# Mutating a minibinder against TniQ

The target was the TniQ protein from Bacteroidota.

Target sequence: MSDHSISIVPKISSYPEKIFKAQTILTWLVSENIVKPELSDCVLSIDSGYAVSEGARLITAYPDQLPFDLITNGLEVITERRVFYTGENGMEECICPHCKENIAQENWRFLNNWYKQLSDELICPLCNVGTEIHQFRFEPEWGFSDLGFTFWNWPLLKESFIASFKEKLGSDISIVYTHI

Starting binder sequence: MFKELKEIFKKFDNLLDKREKEFEKETANEKNSKERKRSTRRFRKELKRIRHIYFQAALKYFLDNQ

Structure prediction before any mutation:
């Protein structure tokens, strides 16, 4: 039994005016009929989300794979600090920007200060240099922010839709593919 | 994925699979097919929610105890 998700996550640990931006993004998605405006029990978190709607057929090359027949079919909006990790896809690489070493096989405690909200930096366990978390290269991609948008059981999104999302967020983004 | 974290996920998945098989046995004799279908969908949604919450909590626990 498994679910998957696609998360669009700004490469900003603390997003300025995140509540306002989340509302702006949601208004846009509703105006395009991509999601329904009503909250419903359509996501896996304990909170409610916004169910998939017919306009979503236009933002994927695989409209027949949209989860209209699933209970877990919607958009979850996250506005608190979260590690958007890949689930069973794990961490193959985490490359330090300073020493260029792959630290994915090291003890993962280097993530602690970020997820505990003590710092926006990771201290590399090999070279001991502290660097802002988004300068580390995670493969597959992980996301680190207090703003995120998770699409439960949606097929791959069109590059044009992702580009529009990135433009509206005004920052670089991570696209996190999670399998649970 | 770090070996210890993978083992935690595997152990939990085995418990959920066992619980799902128990549910299937408990509902095998329900003759109302509409009620059985609704009950099964609700049960599976809640299992998936528990799994999701557990995976989030397991990551936090793992990081806290490094």
């Amino acid at each position: 039994m498994s679910d998957h998700s696609i998360s669009i996550v700004p490469k900003i640990s603390s997003y300025p005016e995140k509540i306002f931006k989340a509302q702006t993004i949601l208004t846009w998605l509703v105006s395009e009929n991509i999601v329904k405006p009503e909250l419903s029990d359509c996501v896996l978190s304990i909170d409610s989300g916004y169910a998939v709607s017919e306009g979503a057929r236009l933002i994927t090359a695989y409209p027949d794979q949209l989860p209209f027949d699933l209970i877990t079919n919607g958009l979850e909006v996250i506005t608190e600090r979260r590690v958007f990790y890949t689930g069973e896809n794990g961490m193959e690489e985490c490359i330090c920007p300073h020493c260029k070493e792959n630290i994915a096989q090291e003890n993962w405690r280097f993530l602690n200060n970020w997820y505990k909200q003590l710092s926006d930096e990771l201290i590399c366990p090999l070279c001991n240099v502290g660097t802002e978390i988004h300068q580390f290269r995670f493969e597959p991609e992980w996301g680190f922010s207090d703003l995120g948008f998770t699409f439960w059981n949606w097929p791959l999104l069109k590059e044009s839709f992702i580009a529009s999302f990135k433009e509206k967020l005004g920052s670089d983004i991570s696209i996190v593919y999670t399998h649970i | 994925m770090f070996k210890e974290l993978k083992e935690i996920f595997k152990k939990f998945d085995n418990l959920l699979d066992k619980r799902e098989k128990e549910f299937e046995k408990e509902t095998a004799n329900e003759k109302n097919s509409k009620e059985r279908k609704r009950s099964t969908r609700r049960f599976r949604k809640e299992l998936k929610r528990i799994r999701h919450i557990y995976f989030q909590a397991a990551l936090k626990y793992f990081l806290d105890n490094q």

All structures and binding outcomes described here were computed, not measured.

## Lys45 to His and Lys48 to His

In the binder's second helix, Lys45 paired with target Asp41 and rested on Ile71, while Lys48 lay against target Met1 and formed a salt bridge with Asp3. Changing both to histidine was predicted to strengthen binding, and this mutant became the current lead.

His45 hydrogen-bonded to target Asp41 and Thr72 and still touched Ile71. His48 hydrogen-bonded to target Asp3 and added contact with Leu44. Compact rings that combine polar bonding with packing may have suited these mixed surfaces, though neither mutation was tested alone.

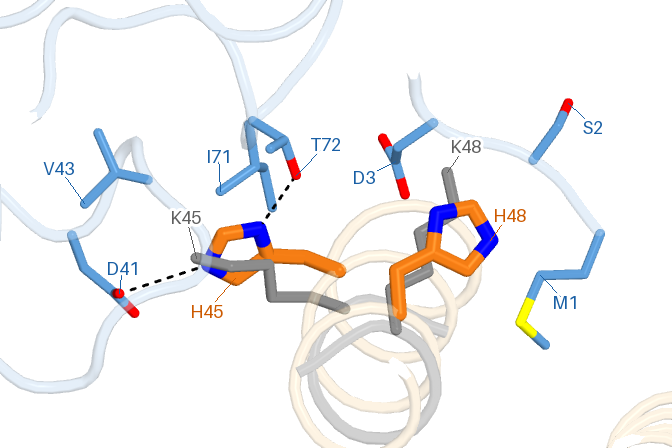
Binder Lys45 to His and Lys48 to His near target Met1, Asp3, Asp41, Ile71 and Thr72, with old side chains gray, new ones orange and target residues blue. Each close-up shows one of several predicted models, with close polar atoms joined by dashes; the description keeps to bonds found in a majority of the models.

## His52 to Tyr

Binder His52, in the second helix, sat against target Leu44, Trp152 and Ile180. Tyrosine left predicted binding about the same and was not kept. It met the same hydrophobic residues, suggesting that either ring could cover this patch.

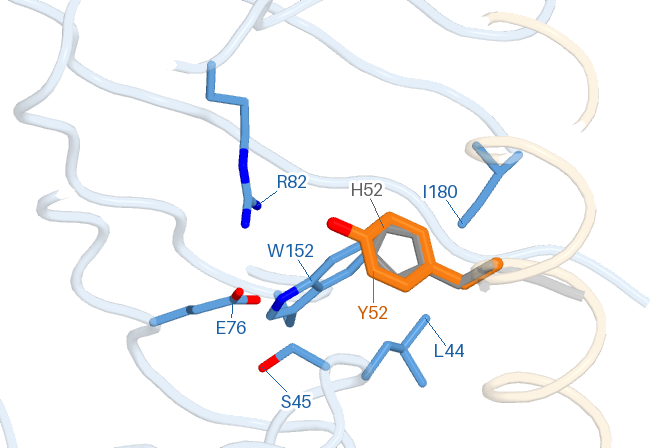
Binder His52 to Tyr beside target Leu44, Trp152 and Ile180.

## Leu5 to Arg and Arg42 to Lys

Leu5, in the binder's first helix, grazed target Trp108. Arg42, in the second, made a salt bridge with target Asp41 and leaned on Ile71. The model predicted weaker binding for the double mutant, so the current lead stood.

Arg5 found no stable partner, and Lys42 lost the salt bridge and only brushed target Ile71. The shorter reach of lysine could have been responsible, as could a charge placed near the target's tryptophan.

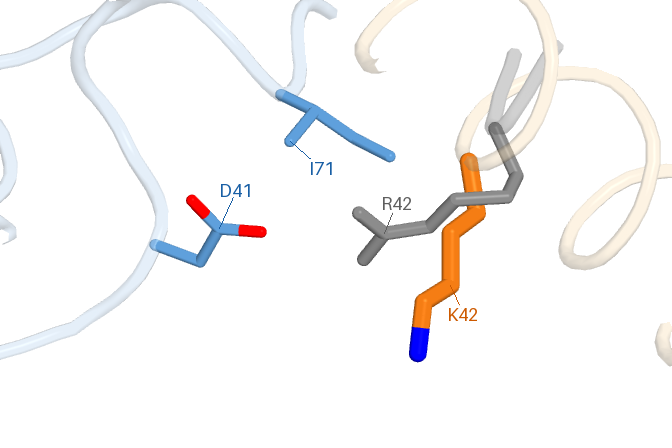
Binder Arg42 to Lys beside target Asp41 and Ile71.

## Leu59 to Tyr

Binder Leu59, late in the second helix, rested on target Tyr85. Tyrosine made little difference to predicted binding, and leucine stayed. The ring preserved that contact and hydrogen-bonded to the backbone of target Gly87, but binder Met1 lost touch with target Trp108, perhaps offsetting the gain.

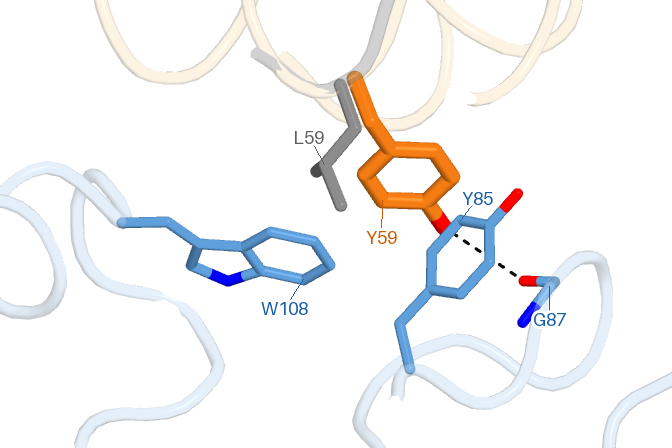
Binder Leu59 to Tyr near target Tyr85, Gly87 and Trp108.

## His48 to Met

Binder His48 touched target Met1 and Leu44 and hydrogen-bonded to Asp3. With methionine there, binding was predicted to strengthen, making this mutant the current lead.

Met48 gave up the hydrogen bond but extended its packing to target Ser2 and Ile180. Binder Arg44 now formed a salt bridge with target Asp3 and bonded to the Ser2 backbone. A flexible, nonpolar chain probably fitted better between the target's two termini, while the arginine took over the polar role.

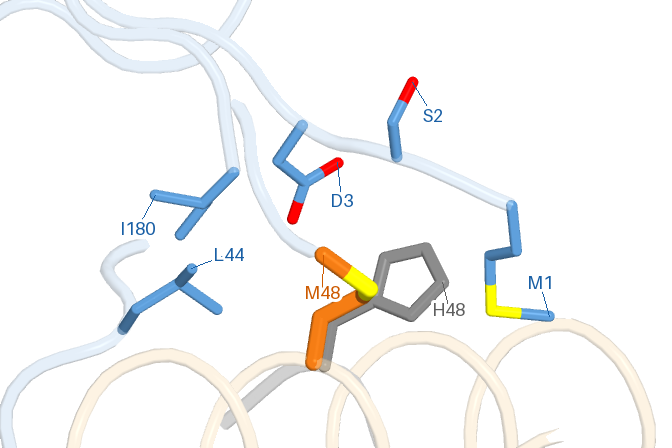
Binder His48 to Met among target Met1, Ser2, Asp3, Leu44 and Ile180.

## Leu63 to Ile and Asp64 to Glu

At the end of the binder's second helix, Leu63 contacted target Trp108, Leu111 and Tyr115, with a backbone hydrogen bond to Asn112. Binder Asp64 hydrogen-bonded to target Tyr115 and paired with Lys116. Together the mutations were predicted to strengthen binding, and both entered the current lead.

Ile63 lay against target Leu111, Asn112 and Tyr115. Glu64 kept the salt bridge and packed along target Tyr115 and Lys116, while binder Leu59 reached target Trp142. The new shapes may have seated this end more snugly on the target helix, but their contributions could not be separated.

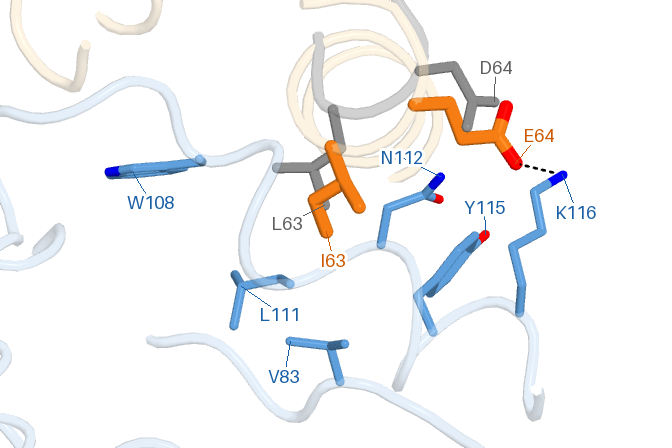
Binder Leu63 to Ile and Asp64 to Glu near target Trp108, Leu111, Asn112, Tyr115 and Lys116.

## Phe62 to Met

Binder Phe62, also near the end of the second helix, only skimmed target Asn107, Trp108 and Arg109. Predicted binding was essentially unchanged by methionine, which was not adopted. Its contacts were equally faint, so this position seemed to contribute little.

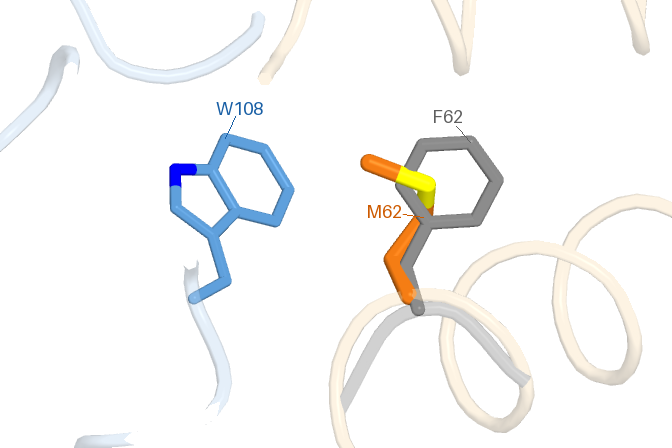
Binder Phe62 to Met beside target Trp108.

## Phe2 to Thr and Ile63 to Leu

Phe2, at the start of the binder's first helix, lay against target Glu88, Gly90 and Trp108. Binder Ile63 touched target Leu111, Asn112 and Tyr115. This pair of mutations was predicted to weaken binding and was discarded.

Thr2 made no lasting contact, Leu63 missed target Asn112, and binder Leu59 left target Trp142. Threonine was probably too small to span the surface the ring had covered, although the return to leucine may also have cost something.

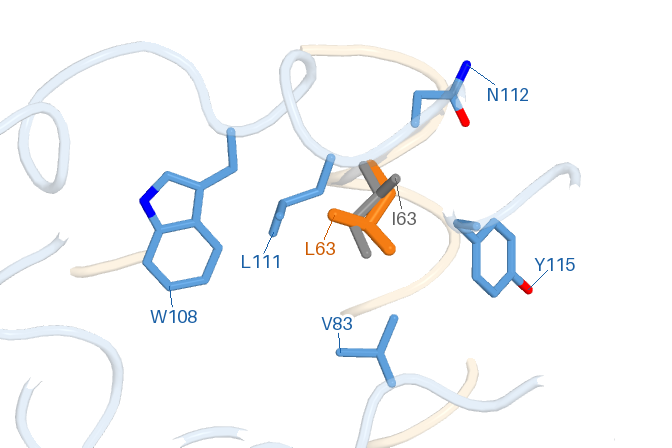
Binder Ile63 to Leu near target Trp108, Leu111, Asn112 and Tyr115.

## Leu5 to Tyr and Ile63 to Met

In the current lead, binder Leu5 packed against target Trp108, and binder Ile63 against target Leu111, Asn112 and Tyr115. The mutant was predicted to bind about as well, and neither mutation was retained.

Tyr5 made only glancing contacts, and binder Phe2 lost target Trp108. Met63 held target Leu111 and Tyr115 while exchanging Asn112 for Val83. That site apparently accepted more than one nonpolar shape, though opposing effects could have cancelled.

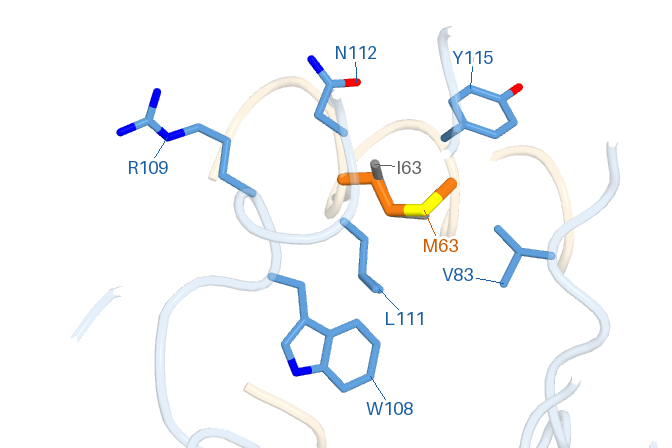
Binder Ile63 to Met near target Val83, Leu111, Asn112 and Tyr115.

## Glu20 to Ser

Glu20, in the binder's first helix, had only marginal contact with target Met1. Serine had no clear effect on predicted binding, so glutamate remained. The contact stayed marginal, as might be expected at the rim of an interface.

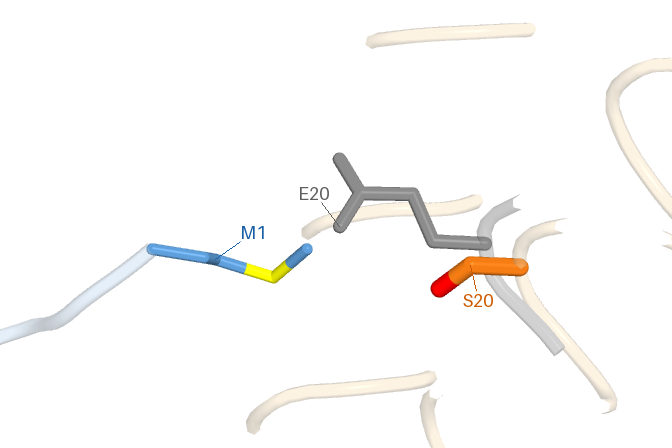
Binder Glu20 to Ser beside target Met1.

## Arg51 to Gln

From the middle of the second helix, binder Arg51 formed a salt bridge with target Glu88 and a hydrogen bond to the backbone of Ile180, the target's last residue. Glutamine was predicted to weaken binding sharply and was rejected.

Gln51 lost both interactions, merely brushing target Met1 and Ile180, and binder Phe2 came away from target Glu88. Arginine's length and hydrogen-bonding tip probably let it reach partners that a shorter side chain could not.

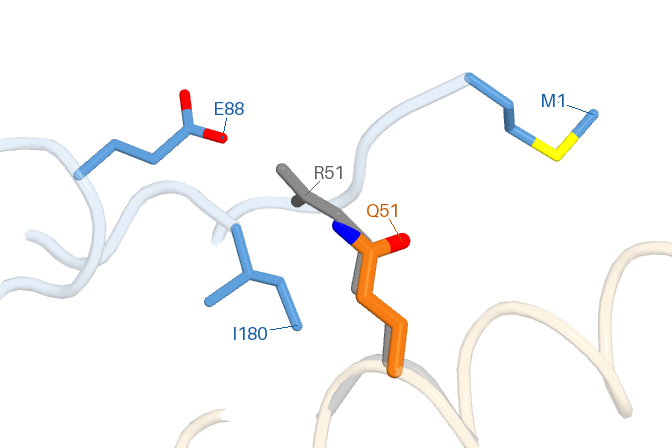
Binder Arg51 to Gln near target Met1, Glu88 and Ile180.

## Arg51 to Glu and Ile53 to Met

Binder Arg51 still linked target Glu88 and Ile180, while binder Ile53, on the same helix, grazed target Ile46. Weaker binding was predicted for this mutant, and the current lead was unchanged.

Glu51 lost the arginine's bonds, Met53 had no steady partner, and binder Phe2 again left target Glu88. Losing arginine was the likelier cause. Yet the predicted penalty was smaller than with glutamine, which charge alone would not explain. New contacts from binder Asp17 and Glu20 to target Met1 may have compensated in part.

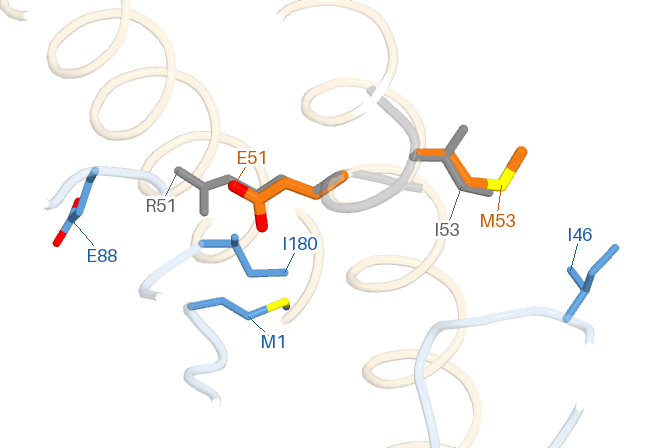
Binder Arg51 to Glu and Ile53 to Met near target Met1, Ile46, Glu88 and Ile180.

## Glu4 to Lys and Phe55 to Tyr

Glu4, in the binder's first helix, had no stable target contact. Phe55, in the second, lay against target Glu88 and Ile180. The two mutations were predicted to strengthen binding, and the mutant became the current lead.

Tyr55 stayed on target Ile180 and hydrogen-bonded to Glu88. Binder Arg51 left those residues for the backbone of target Met1, so its particular salt bridge appeared replaceable. Binder Met1 and Phe62 gained contact with target Gln105 and Trp108, respectively. The new hydroxyl offered a plausible explanation, but Lys4, despite making no steady contact, could have helped through overall charge.

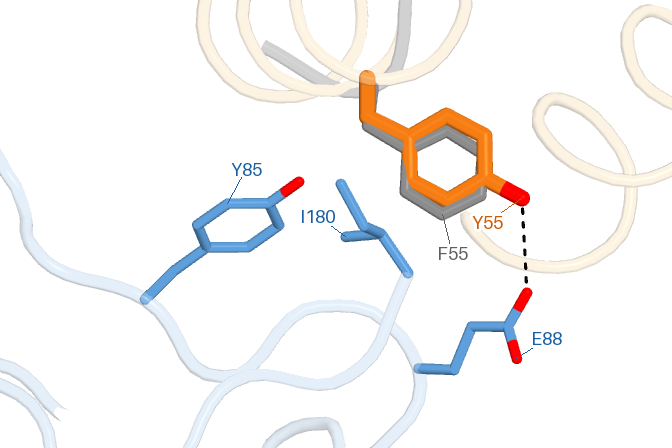
Binder Phe55 to Tyr near target Tyr85, Glu88 and Ile180.

## Phe2 to Leu and Glu20 to Lys

Binder Phe2 covered target Glu88, Gly90 and Trp108, and binder Glu20 now rested on target Met1. Predicted binding weakened when both were mutated, so neither change was carried forward.

Lys20 kept its contact, whereas Leu2 lost target Trp108 and scarcely reached Glu88 and Gly90. Binder Arg51 regained its earlier bonds without rescuing the mutant. As with threonine, the evidence pointed toward a need for the broad ring at position 2, although neither replacement was tested alone.

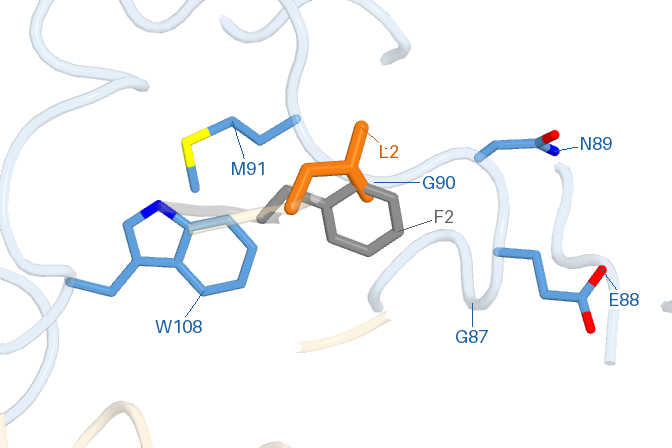
Binder Phe2 to Leu near target Glu88, Gly90 and Trp108.

## Glu64 to Val and Gln66 to Lys

Binder Glu64 lay against target Lys116, and the backbone of Gln66, the binder's last residue, hydrogen-bonded to target Asn107. Predicted binding held roughly steady in the mutant, which did not replace the current lead.

Val64 packed against target Tyr115 and Lys116, while Lys66 lost the hydrogen bond and just grazed target Arg109. Packing may therefore have mattered more than negative charge at position 64.

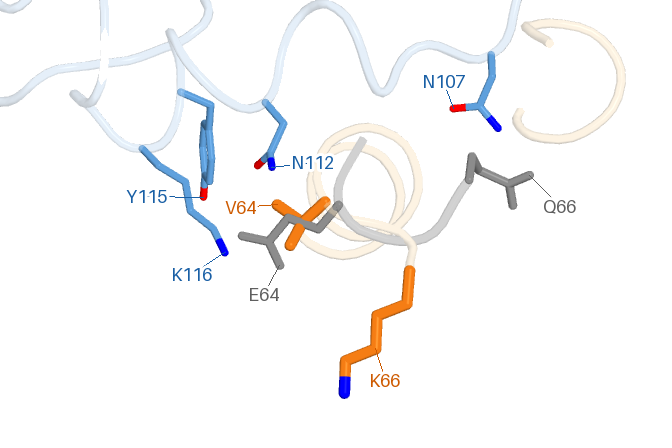
Binder Glu64 to Val and Gln66 to Lys near target Asn107, Tyr115 and Lys116.

## Ile53 to Gln

Binder Ile53 made only slight contact with target Ile46. Glutamine was predicted neither to strengthen nor to weaken binding appreciably, and was not kept. It touched target Ile46 just as lightly, suggesting a peripheral position.

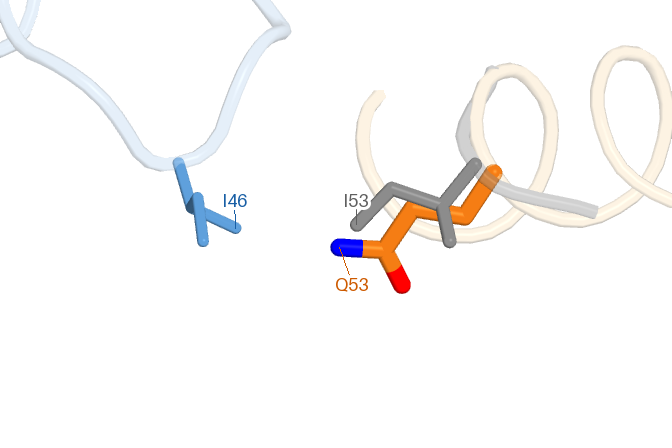
Binder Ile53 to Gln beside target Ile46.

## The final design

The best design was the Glu4 to Lys and Phe55 to Tyr mutant, which also carried His45, Met48, Ile63 and Glu64. It was predicted to bind far more strongly than the starting binder, with a confidently modelled interface.

Final binder sequence: MFKKLKEIFKKFDNLLDKREKEFEKETANEKNSKERKRSTRRFRHELMRIRHIYYQAALKYFIENQ

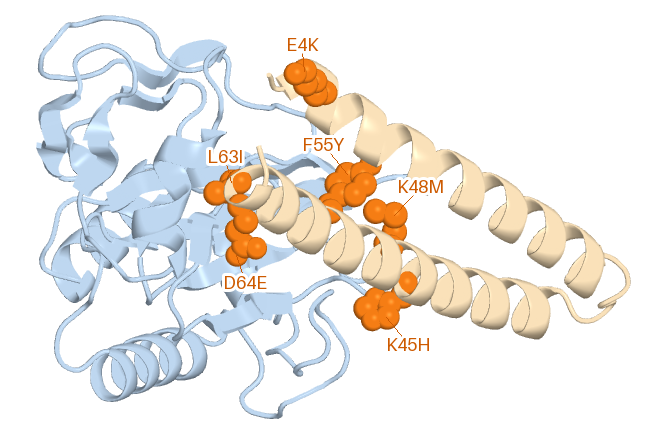
The final complex, with the target pale blue, the binder pale orange and side chains that differ from the start shown as orange spheres.

## What the predictions favored against TniQ

The binder's second helix carried most of the interface. Around target Asp41, the predictions favored arginines at binder positions 42 and 49 and histidine at 45, though Arg49 was never varied. Near the target's termini, they favored flexible, nonpolar methionine at 48, a ring at 52 and long, hydrogen-bonding arginine at 51. Tyrosine at 55 suited the meeting of nonpolar target Ile180 and acidic Glu88.

Toward target Tyr85, Trp108, Leu111 and Tyr115, the preferred binder had phenylalanine at 2, nonpolar side chains at 5, 59 and 63, and a residue at 64 able to pack against target Lys116. Binder positions 20, 53 and 62 tolerated some change.

The clearest thing to avoid was replacing binder Arg51 with a shorter side chain. With less certainty, because these mutations came in pairs, the predictions also disfavored shrinking binder Phe2 and combining arginine at 5 with lysine at 42.